# Reshaping a nanobody interface on ferrous iron transport protein A

The target is ferrous iron transport protein A (FeoA) from Eubacteriales, a small protein associated with bacterial iron uptake. The site spans several strands, their connecting loops and neighbouring helices, and mixes nonpolar and charged side chains.

Target sequence: MQTSLFSLNQLAIGQKAQIVNVEALGPLMPRMLDLGAINGTPIEALHRSPTGDPTAYFIRGTVIALRQEDAQKIVIQSFLP

Starting nanobody (VHH): QVQLQESGGGLVQAGESLRLSCAASGGTSSILLMGWFRQAPGKEREFVASIFVSGGSTYAMDFVKGRFTISRDNSKNTLYLQMNSLKPEDTAVYYCAATLFSYRRGEIKDFDYWGQGTQVTVSS

Backbone model:
């Protein structure tokens, strides 16, 4: 089975993925880990601000908003069955 | 800091409508995203819908899609949830929430605020 790695900002609205890691977030990393944003955690892109940034994501039963510059530092992969 | 107060809950019959309100006060200019969550007896709190404060892009979960509409009145700093075609399964305490996450990069402080909740009971 082939699995490709992407950045979270590449996830289209309405699509789901699994988090691979958040290590590149720097100061935001502890907050994301507190949310449970660890390897295998599902994440979904819900909707985007009318100006095109930020995007709202569903993760671990809650909703967060991330700007593209932060979302691009989160590694994701296709959701495996 | 940011304070959220829900109102508009109550007892209704299946098929009826309710509109919930959430008044936001204290430091509201920094709020980025608002949302509604609910918690049924014996269940975990679950996300219902969200709206960006600026410009009003919205999302609602599939289990309420088409029945619930989230909206916001900028002049009153008030969030609404219009709940139509209510079902007994919608019975829960409904919570208003607000977040500042990612708004101030590198200086994330308190970014999740919650109201006290308002009870919605839908009888068959």
């Amino acid at each position: 089975m082939q699995t490709s790695l992407f950045s979270l900002n590449q996830l289209a609205i309405g699509q789901k993925a699994q988090i691979v890691n958040v290590e590149a977030l720097g100061p935001l990393m502890p907050r994301m880990l507190d949310l449970g944003a660890i390897n295998g955690t599902p994440i979904e892109a819900l909707h985007r601000s009318p100006t095109g940034d930020p995007t709202a994501y569903f993760i671990r039963g809650t909703v967060i908003a991330l700007r593209q510059e932060d979302a691009q530092k989160i590694v994701i992969q296709s959701f495996l069955p | 800091q940011v304070q959220l107060q829900e109102s508009g809950g109550g007892l209704v019959q299946a098929g009826e409508s309710l509109r919930l309100s959430c008044a936001a006060s204290g430091g509201t200019s920094s709020i980025l995203l608002m949302g509604w969550f609910r918690q049924a007896p014996g269940k975990e709190r679950e996300f219902v819908a969200s709206i960006f404060v600026s410009g009003g892009s919205t999302y609602a979960m599939d289990f309420v899609k088409g029945r619930f509409t989230i909206s916001r009145d900028n002049s009153k700093n008030t969030l609404y949830l219009q709940m139509n075609s209510l079902k007994p399964e919608d019975t829960a305490v409904y919570y208003c929430a607000a977040t500042l996450f990612s708004y101030r990069r590198g200086e994330i402080k308190d970014f999740d605020y919650w109201g006290q909740g308002t009870q919605v009971t839908v009888s068959s």

Numbering runs sequentially along each chain, without an antibody scheme. However plausible they look, the structures and binding effects here are computed, not measured.

At the start, the binder's CDR2 lies along the target's His47 and the loop that follows it. Framework Phe47 rests on the target's Leu46, Phe58 and Val63, CDR1 touches its Pro54 and nearby strands, and CDR3 reaches the helix bearing Leu28 and Arg31. Each variant is made from, and compared with, the best design so far, called the reference.

## F52Q, S57G and S102N

The F52Q, S57G, S102N variant will presumably bind far more weakly than the starting design, which remains the reference. In CDR2, Phe52 covers the target's His47 to Ser49 and Pro54 to Ala56, while Ser57 hydrogen-bonds to His47 and the Arg48 backbone. Ser102 in CDR3 only grazes the target. The variant cannot be placed reliably, so blaming the CDR2 replacements is an inference.

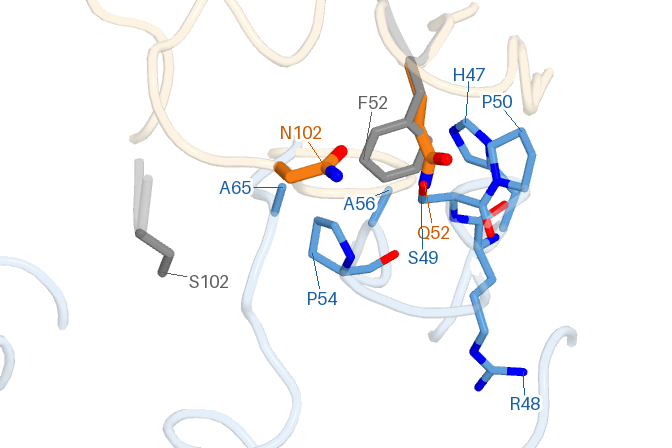
F52Q and S102N laid onto the earlier pose near target His47 to Pro50, with old side chains gray, new ones orange and target residues blue. Dashes in these pictures mark polar contacts in a single prediction; the description keeps to bonds found in a majority of the models.

## F52I, S57A and T58Q

If F52I, S57A and T58Q are applied, predicted binding drops steeply, and none is kept. Within CDR2, isoleucine preserves hydrophobicity without the flat ring, alanine lacks serine's hydroxyl, and glutamine replaces a threonine that just brushes the target's His47. No dependable pose emerges to show which matters most.

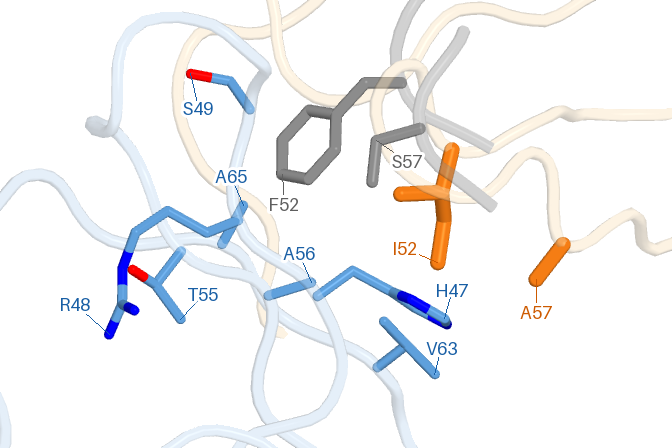
F52I and S57A beside target His47, Arg48, Ser49 and Ala56.

## S57Y

Carrying S57Y, the modelled complex appears far less stable than the reference, so serine stays. This replacement isolates binder position 57, where a small side chain fits against the target's Pro50 and hydrogen-bonds to His47 and Arg48. Tyrosine is probably too large to reproduce that geometry, though its own placement is uncertain.

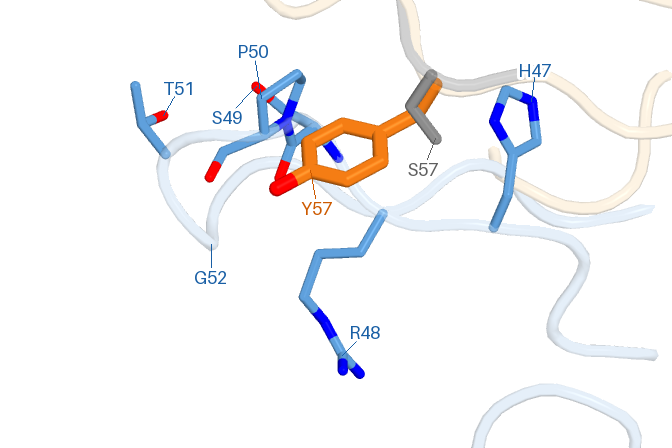
S57Y laid onto the earlier pose, alongside target His47 through Gly52.

## S50R

Once S50R is introduced, the nanobody is predicted to become a much weaker binder, and the replacement is dropped. Ser50 of CDR2 supplies another hydrogen bond to the target's His47. A long, charged arginine may not fit there, but there is no trustworthy pose to confirm it.

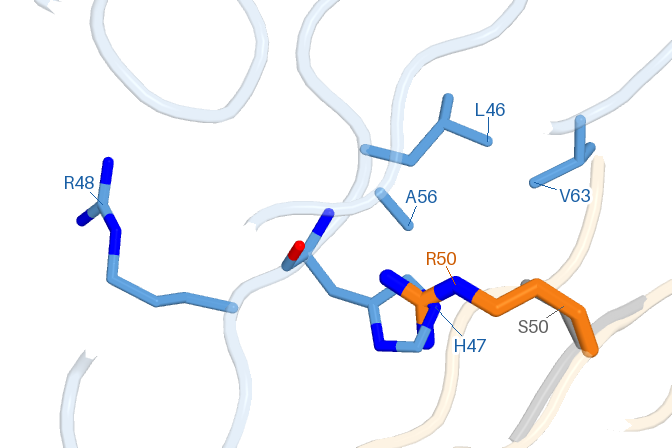
S50R laid onto the earlier pose near target Leu46, His47 and Val63.

## F101D

When F101D is introduced, the predicted complex is far tighter, and this variant becomes the reference. Phe101 in CDR3 sits against the target's Leu28, Arg31, Met32, Ile64 and Leu66; aspartate instead forms a salt bridge with Arg67.

The pose shifts too. Binder Met61, Tyr103 and Ile108 gain contacts with target Phe58, Arg67 and Met32 respectively, while binder Leu33, Phe37 and Phe52 release target Ala56, Thr62 and Thr55. The benefit probably reflects both the charge pair and the reseating, which leaves Ile108 on the patch that phenylalanine vacates.

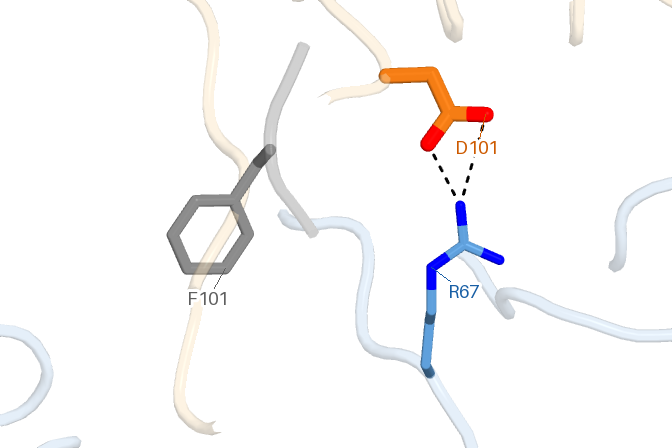
F101D beside target Arg67, with the old binder laid onto the new pose.

## I51L, S57V and I108Q

Against this target, the I51L, S57V, I108Q variant is computed to be a far worse binder than the reference, and is set aside. Binder position 51 only skims the target either way. Val57 keeps the backbone hydrogen bond to the target's His47 but loses serine's other hydrogen bonds. In CDR3, Ile108 contacts the target's Leu28, Arg31, Met32, Ile64 and Leu66, whereas polar glutamine retains only Arg31. Either loss could be costly.

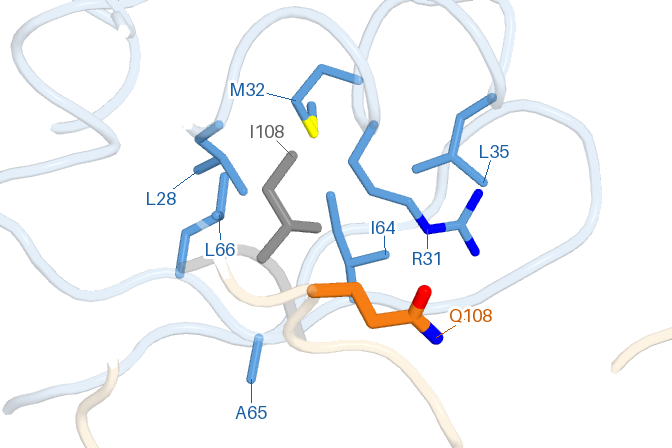
I108Q near target Leu28, Arg31, Met32, Ile64 and Leu66.

## Y103W

The Y103W variant will presumably bind on par with the reference, which is unchanged. Tyr103 in CDR3 leans on the target's Arg67 and Glu69 and hydrogen-bonds to the latter. Tryptophan gives up Glu69 and lies against Pro54, Ala65 and Arg67, apparently trading a polar contact for nonpolar ones of similar value.

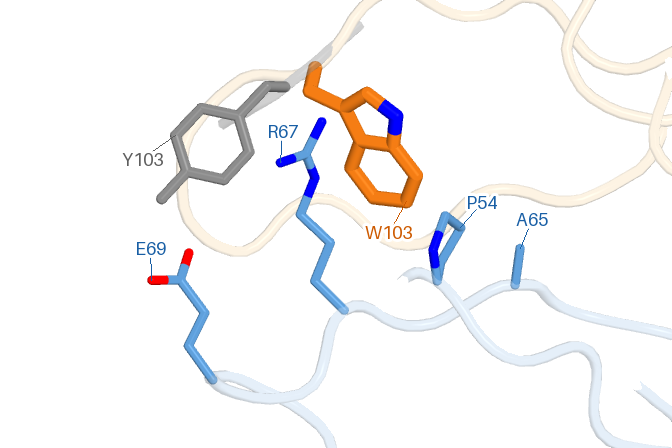
Y103W with target Pro54, Ala65, Arg67 and Glu69.

## R104K

If R104K is applied, binding is expected to stay about flat, and arginine is retained. Neither side chain at this CDR3 position makes lasting contact with the target, and the charge is conserved. Binder Ile108 loses touch with target Arg31 at no evident cost.

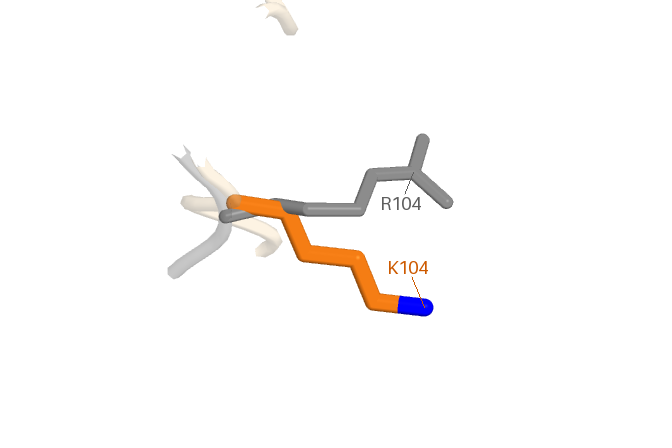
R104K, with no target residue close enough to draw.

## E107Q

Carrying E107Q, the modelled complex appears about as stable as the reference, so glutamate stays. Glu107 in CDR3 grazes the target's Leu28 and Asp70, and glutamine grazes only Leu28, so the charge seems to matter little in this design. A backbone hydrogen bond between binder Lys109 and target Ala65 also disappears without a clear penalty.

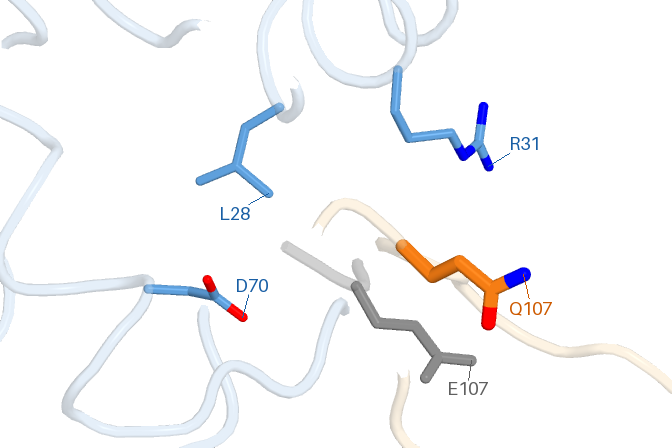
E107Q near target Leu28, Arg31 and Asp70.

## K109M

Once K109M is introduced, the nanobody is predicted to become a tighter binder, giving a new reference. Lys109 in CDR3 touches the target's Ala65 and pairs with its backbone. Methionine keeps both interactions and adds Pro54 and Arg67, although binder Tyr103 leaves Arg67. A flexible, uncharged chain plausibly settles beside that arginine more easily than a positive one.

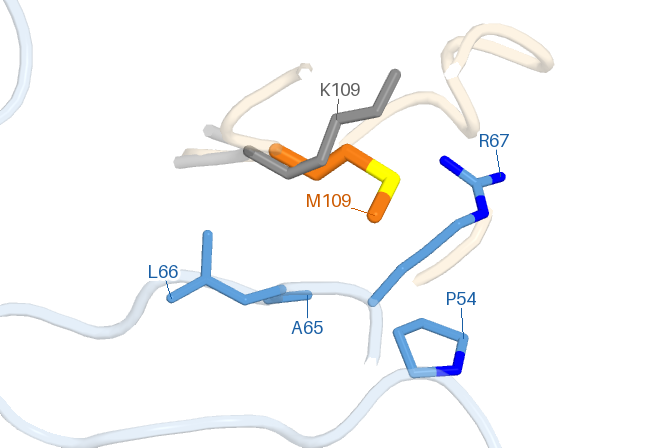
K109M with target Pro54, Ala65, Leu66 and Arg67.

## F52H, S57L and R105Y

The F52H, S57L, R105Y variant is computed to be a much poorer binder than the reference, and is discarded. His52 no longer reaches the target's Arg48, Pro54 or Ala56, and Leu57 touches His47 without any of serine's hydrogen bonds. Binder Phe47, Ser50 and Tyr59 also lose contacts, suggesting that this whole side loosens. In CDR3, Tyr105 rests on the target's Arg67 and Glu69 but forfeits arginine's salt bridge to Glu69. The three effects cannot be separated.

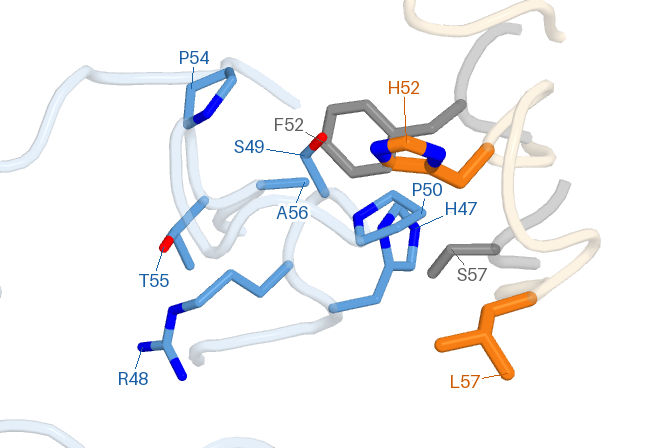
F52H and S57L beside target His47 to Pro50 and Pro54 to Ala56.

## L32F

As a binder of this target, the L32F variant is predicted to be worse than the reference, so leucine stays. Leu32 in CDR1 touches the target's Pro54. Phenylalanine adds Ala65, but binder Phe52 loses its own contact with Pro54, so the larger ring may be crowding a useful neighbour.

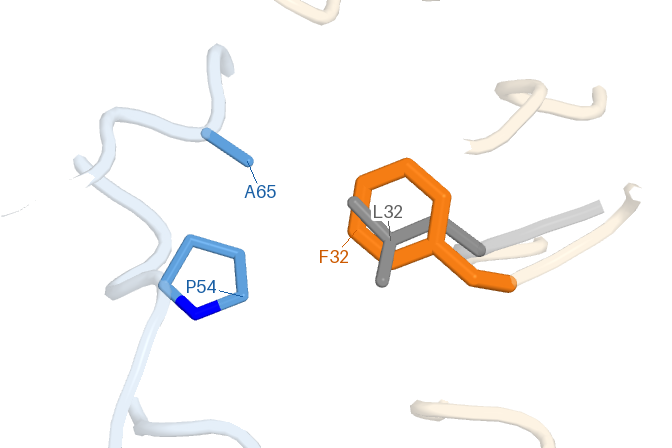
L32F next to target Pro54 and Ala65.

## I108V

The I108V variant will presumably match the reference in binding, and isoleucine is kept. Although one carbon smaller, valine at this CDR3 position still reaches the target's Leu28, Arg31, Met32, Ile64 and Leu66. The patch seems to accept either branched, nonpolar side chain.

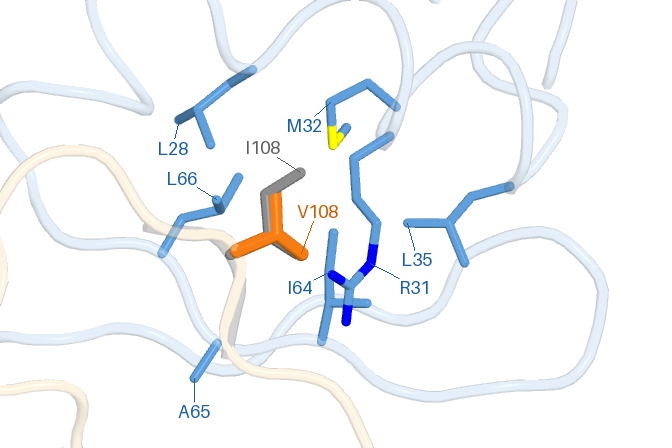
I108V near target Leu28, Arg31, Met32, Ile64 and Leu66.

## T99A, L100R and G106S

If T99A, L100R and G106S are applied, predicted binding goes up, and all three CDR3 replacements enter the reference. Positions 99 and 100 have no persistent target contact before or after. Gly106 makes a backbone hydrogen bond to the target's Asp70, whereas serine rests against Leu28; binder Met109 also gains target Leu66. The loop may be settling differently, but no single replacement can take the credit.

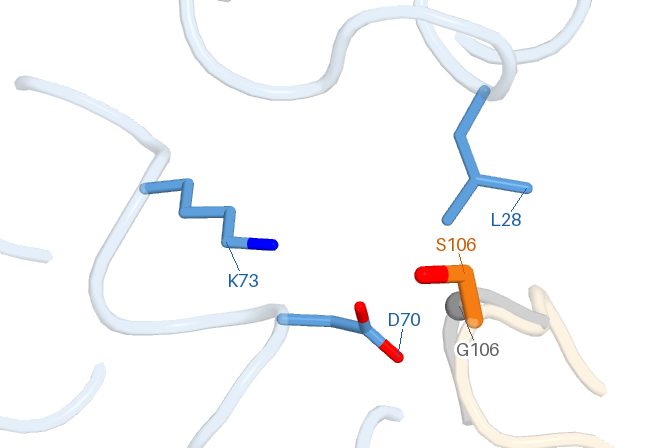
G106S with target Leu28, Asp70 and Lys73.

## S54A, G56F and S106M

Carrying S54A, G56F and S106M, the modelled complex appears far less stable, and the reference stands. Ser54 and Gly56 of CDR2 lie at the fringe of the target's Pro50, while Ser106 of CDR3 touches its Leu28. Added bulk or an altered CDR2 turn could be responsible, but without a reliable pose the cause stays open.

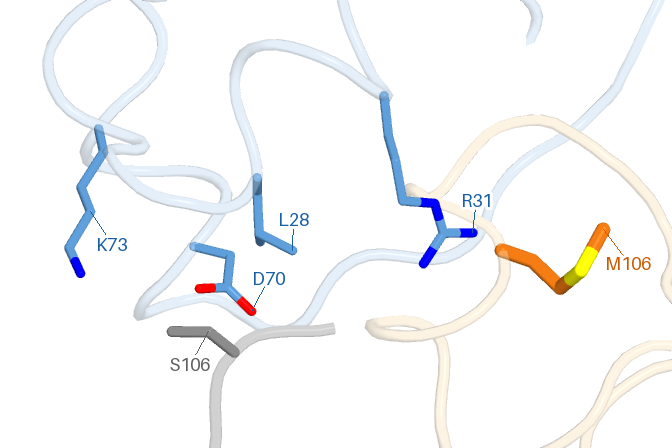
S106M laid onto the earlier pose near target Leu28, Arg31, Asp70 and Lys73.

## F52L, D101Q and S106D

Once F52L, D101Q and S106D are introduced, the nanobody is expected to bind far more weakly, so none is adopted. Together they remove the CDR2 ring, neutralize the CDR3 partner of the target's Arg67 and put a charge beside its Leu28. Each is a plausible liability, and the variant's placement is too uncertain to distinguish them.

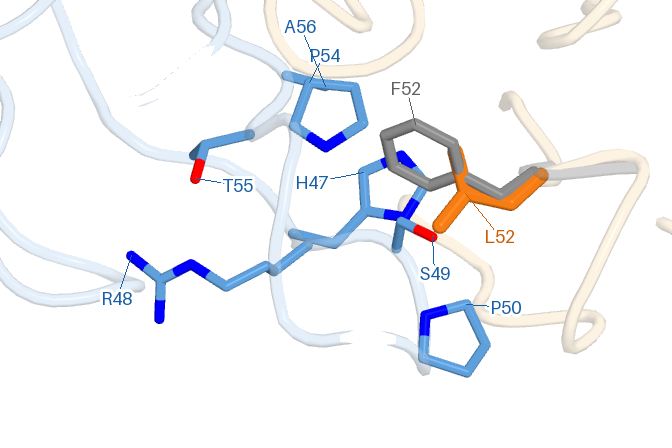
F52L laid onto the earlier pose beside target His47 to Pro50 and Pro54 to Ala56.

## S54V

When S54V is introduced, the predicted complex is far weaker, and serine is retained. Both residues at this CDR2 position merely brush the target's Pro50, so the contacts do not explain the result. Branched valine might disfavour the loop's shape.

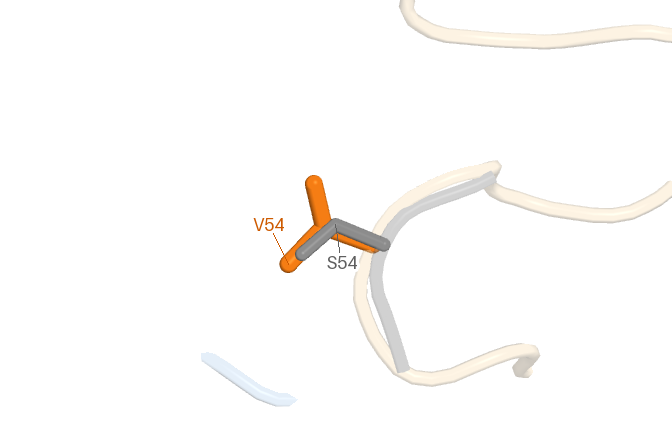
S54V, with no target residue near enough to show.

## F52S, R105D and M109T

For this target, the F52S, R105D, M109T variant is computed to be a far worse binder than the reference, and is not kept. It shrinks two broadly contacting binder side chains, Phe52 and Met109, and reverses a CDR3 charge near the target's acidic Glu69 and Asp70. Lost packing and repulsion are both reasonable guesses, with no credible pose to check them against.

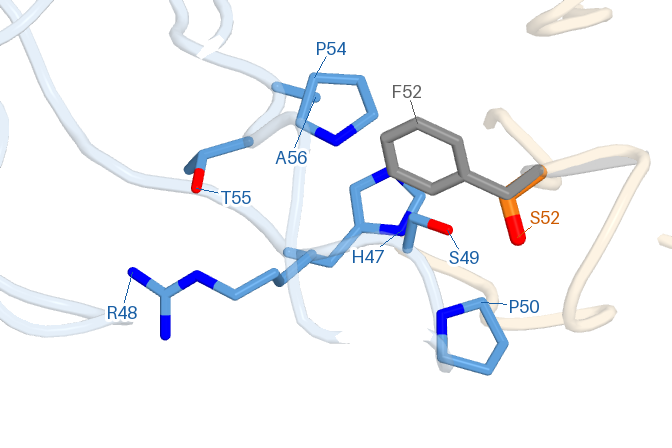
F52S laid onto the earlier pose near target His47 to Pro50 and Pro54 to Ala56.

## I108E

The I108E variant will presumably bind far more weakly than the reference, which keeps isoleucine. Glutamate at this CDR3 position forms a salt bridge with the target's Arg31 but abandons Leu28, Met32, Ile64 and Leu66. Here a charge pair apparently cannot repay the lost hydrophobic packing.

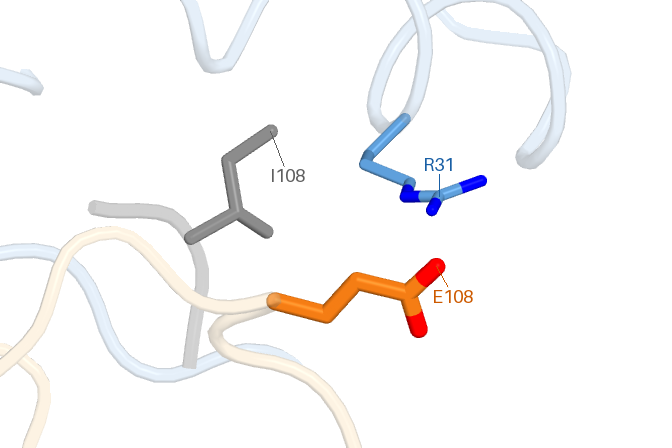
I108E beside target Arg31, with the old binder laid onto the new pose.

## The design carrying T99A, L100R, F101D, G106S and K109M

The best design overall carries these five replacements, all in CDR3. It is predicted to bind far better than the start, and its interface is modelled with confidence.

Final sequence: QVQLQESGGGLVQAGESLRLSCAASGGTSSILLMGWFRQAPGKEREFVASIFVSGGSTYAMDFVKGRFTISRDNSKNTLYLQMNSLKPEDTAVYYCAAARDSYRRSEIMDFDYWGQGTQVTVSS

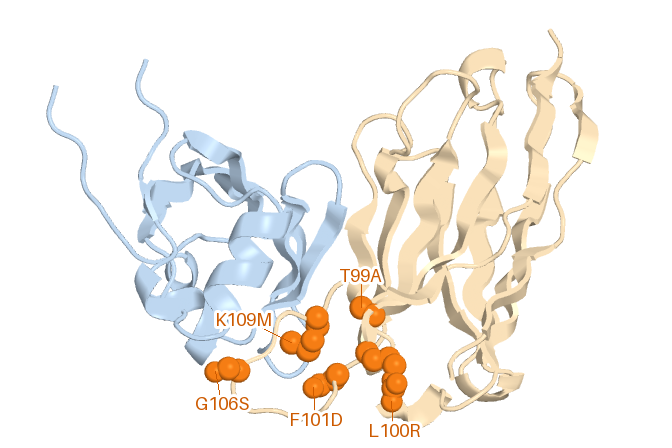
The whole final complex, with the target pale blue, the binder pale orange and side chains that differ from the start as orange spheres.

## What this target wants from a binder

Around the target's His47, the predictions favor the original CDR2: small hydroxyl side chains at binder positions 50 and 57, and phenylalanine at 52, although that ring is only ever replaced alongside other residues. Binder Phe47, Tyr59 and Met61 cover the adjoining strands.

In CDR3, they favor aspartate at 101, facing the target's Arg67, and isoleucine or valine at 108, on the patch formed by its Leu28, Met32, Ile64 and Leu66. At 109 they prefer methionine to lysine, with the backbone paired to the target's Ala65. The final model also has salt bridges from binder Glu107 to target Arg67 and from binder Asp110 to target Arg31, though neither is tested in that design. Conservative replacements at binder positions 103, 104 and 107 look neutral where tried.

The predictions argue against bulky residues at binder positions 50 and 57, phenylalanine at 32, valine at 54, and glutamate or probably other polar side chains at 108, even when a new salt bridge is on offer.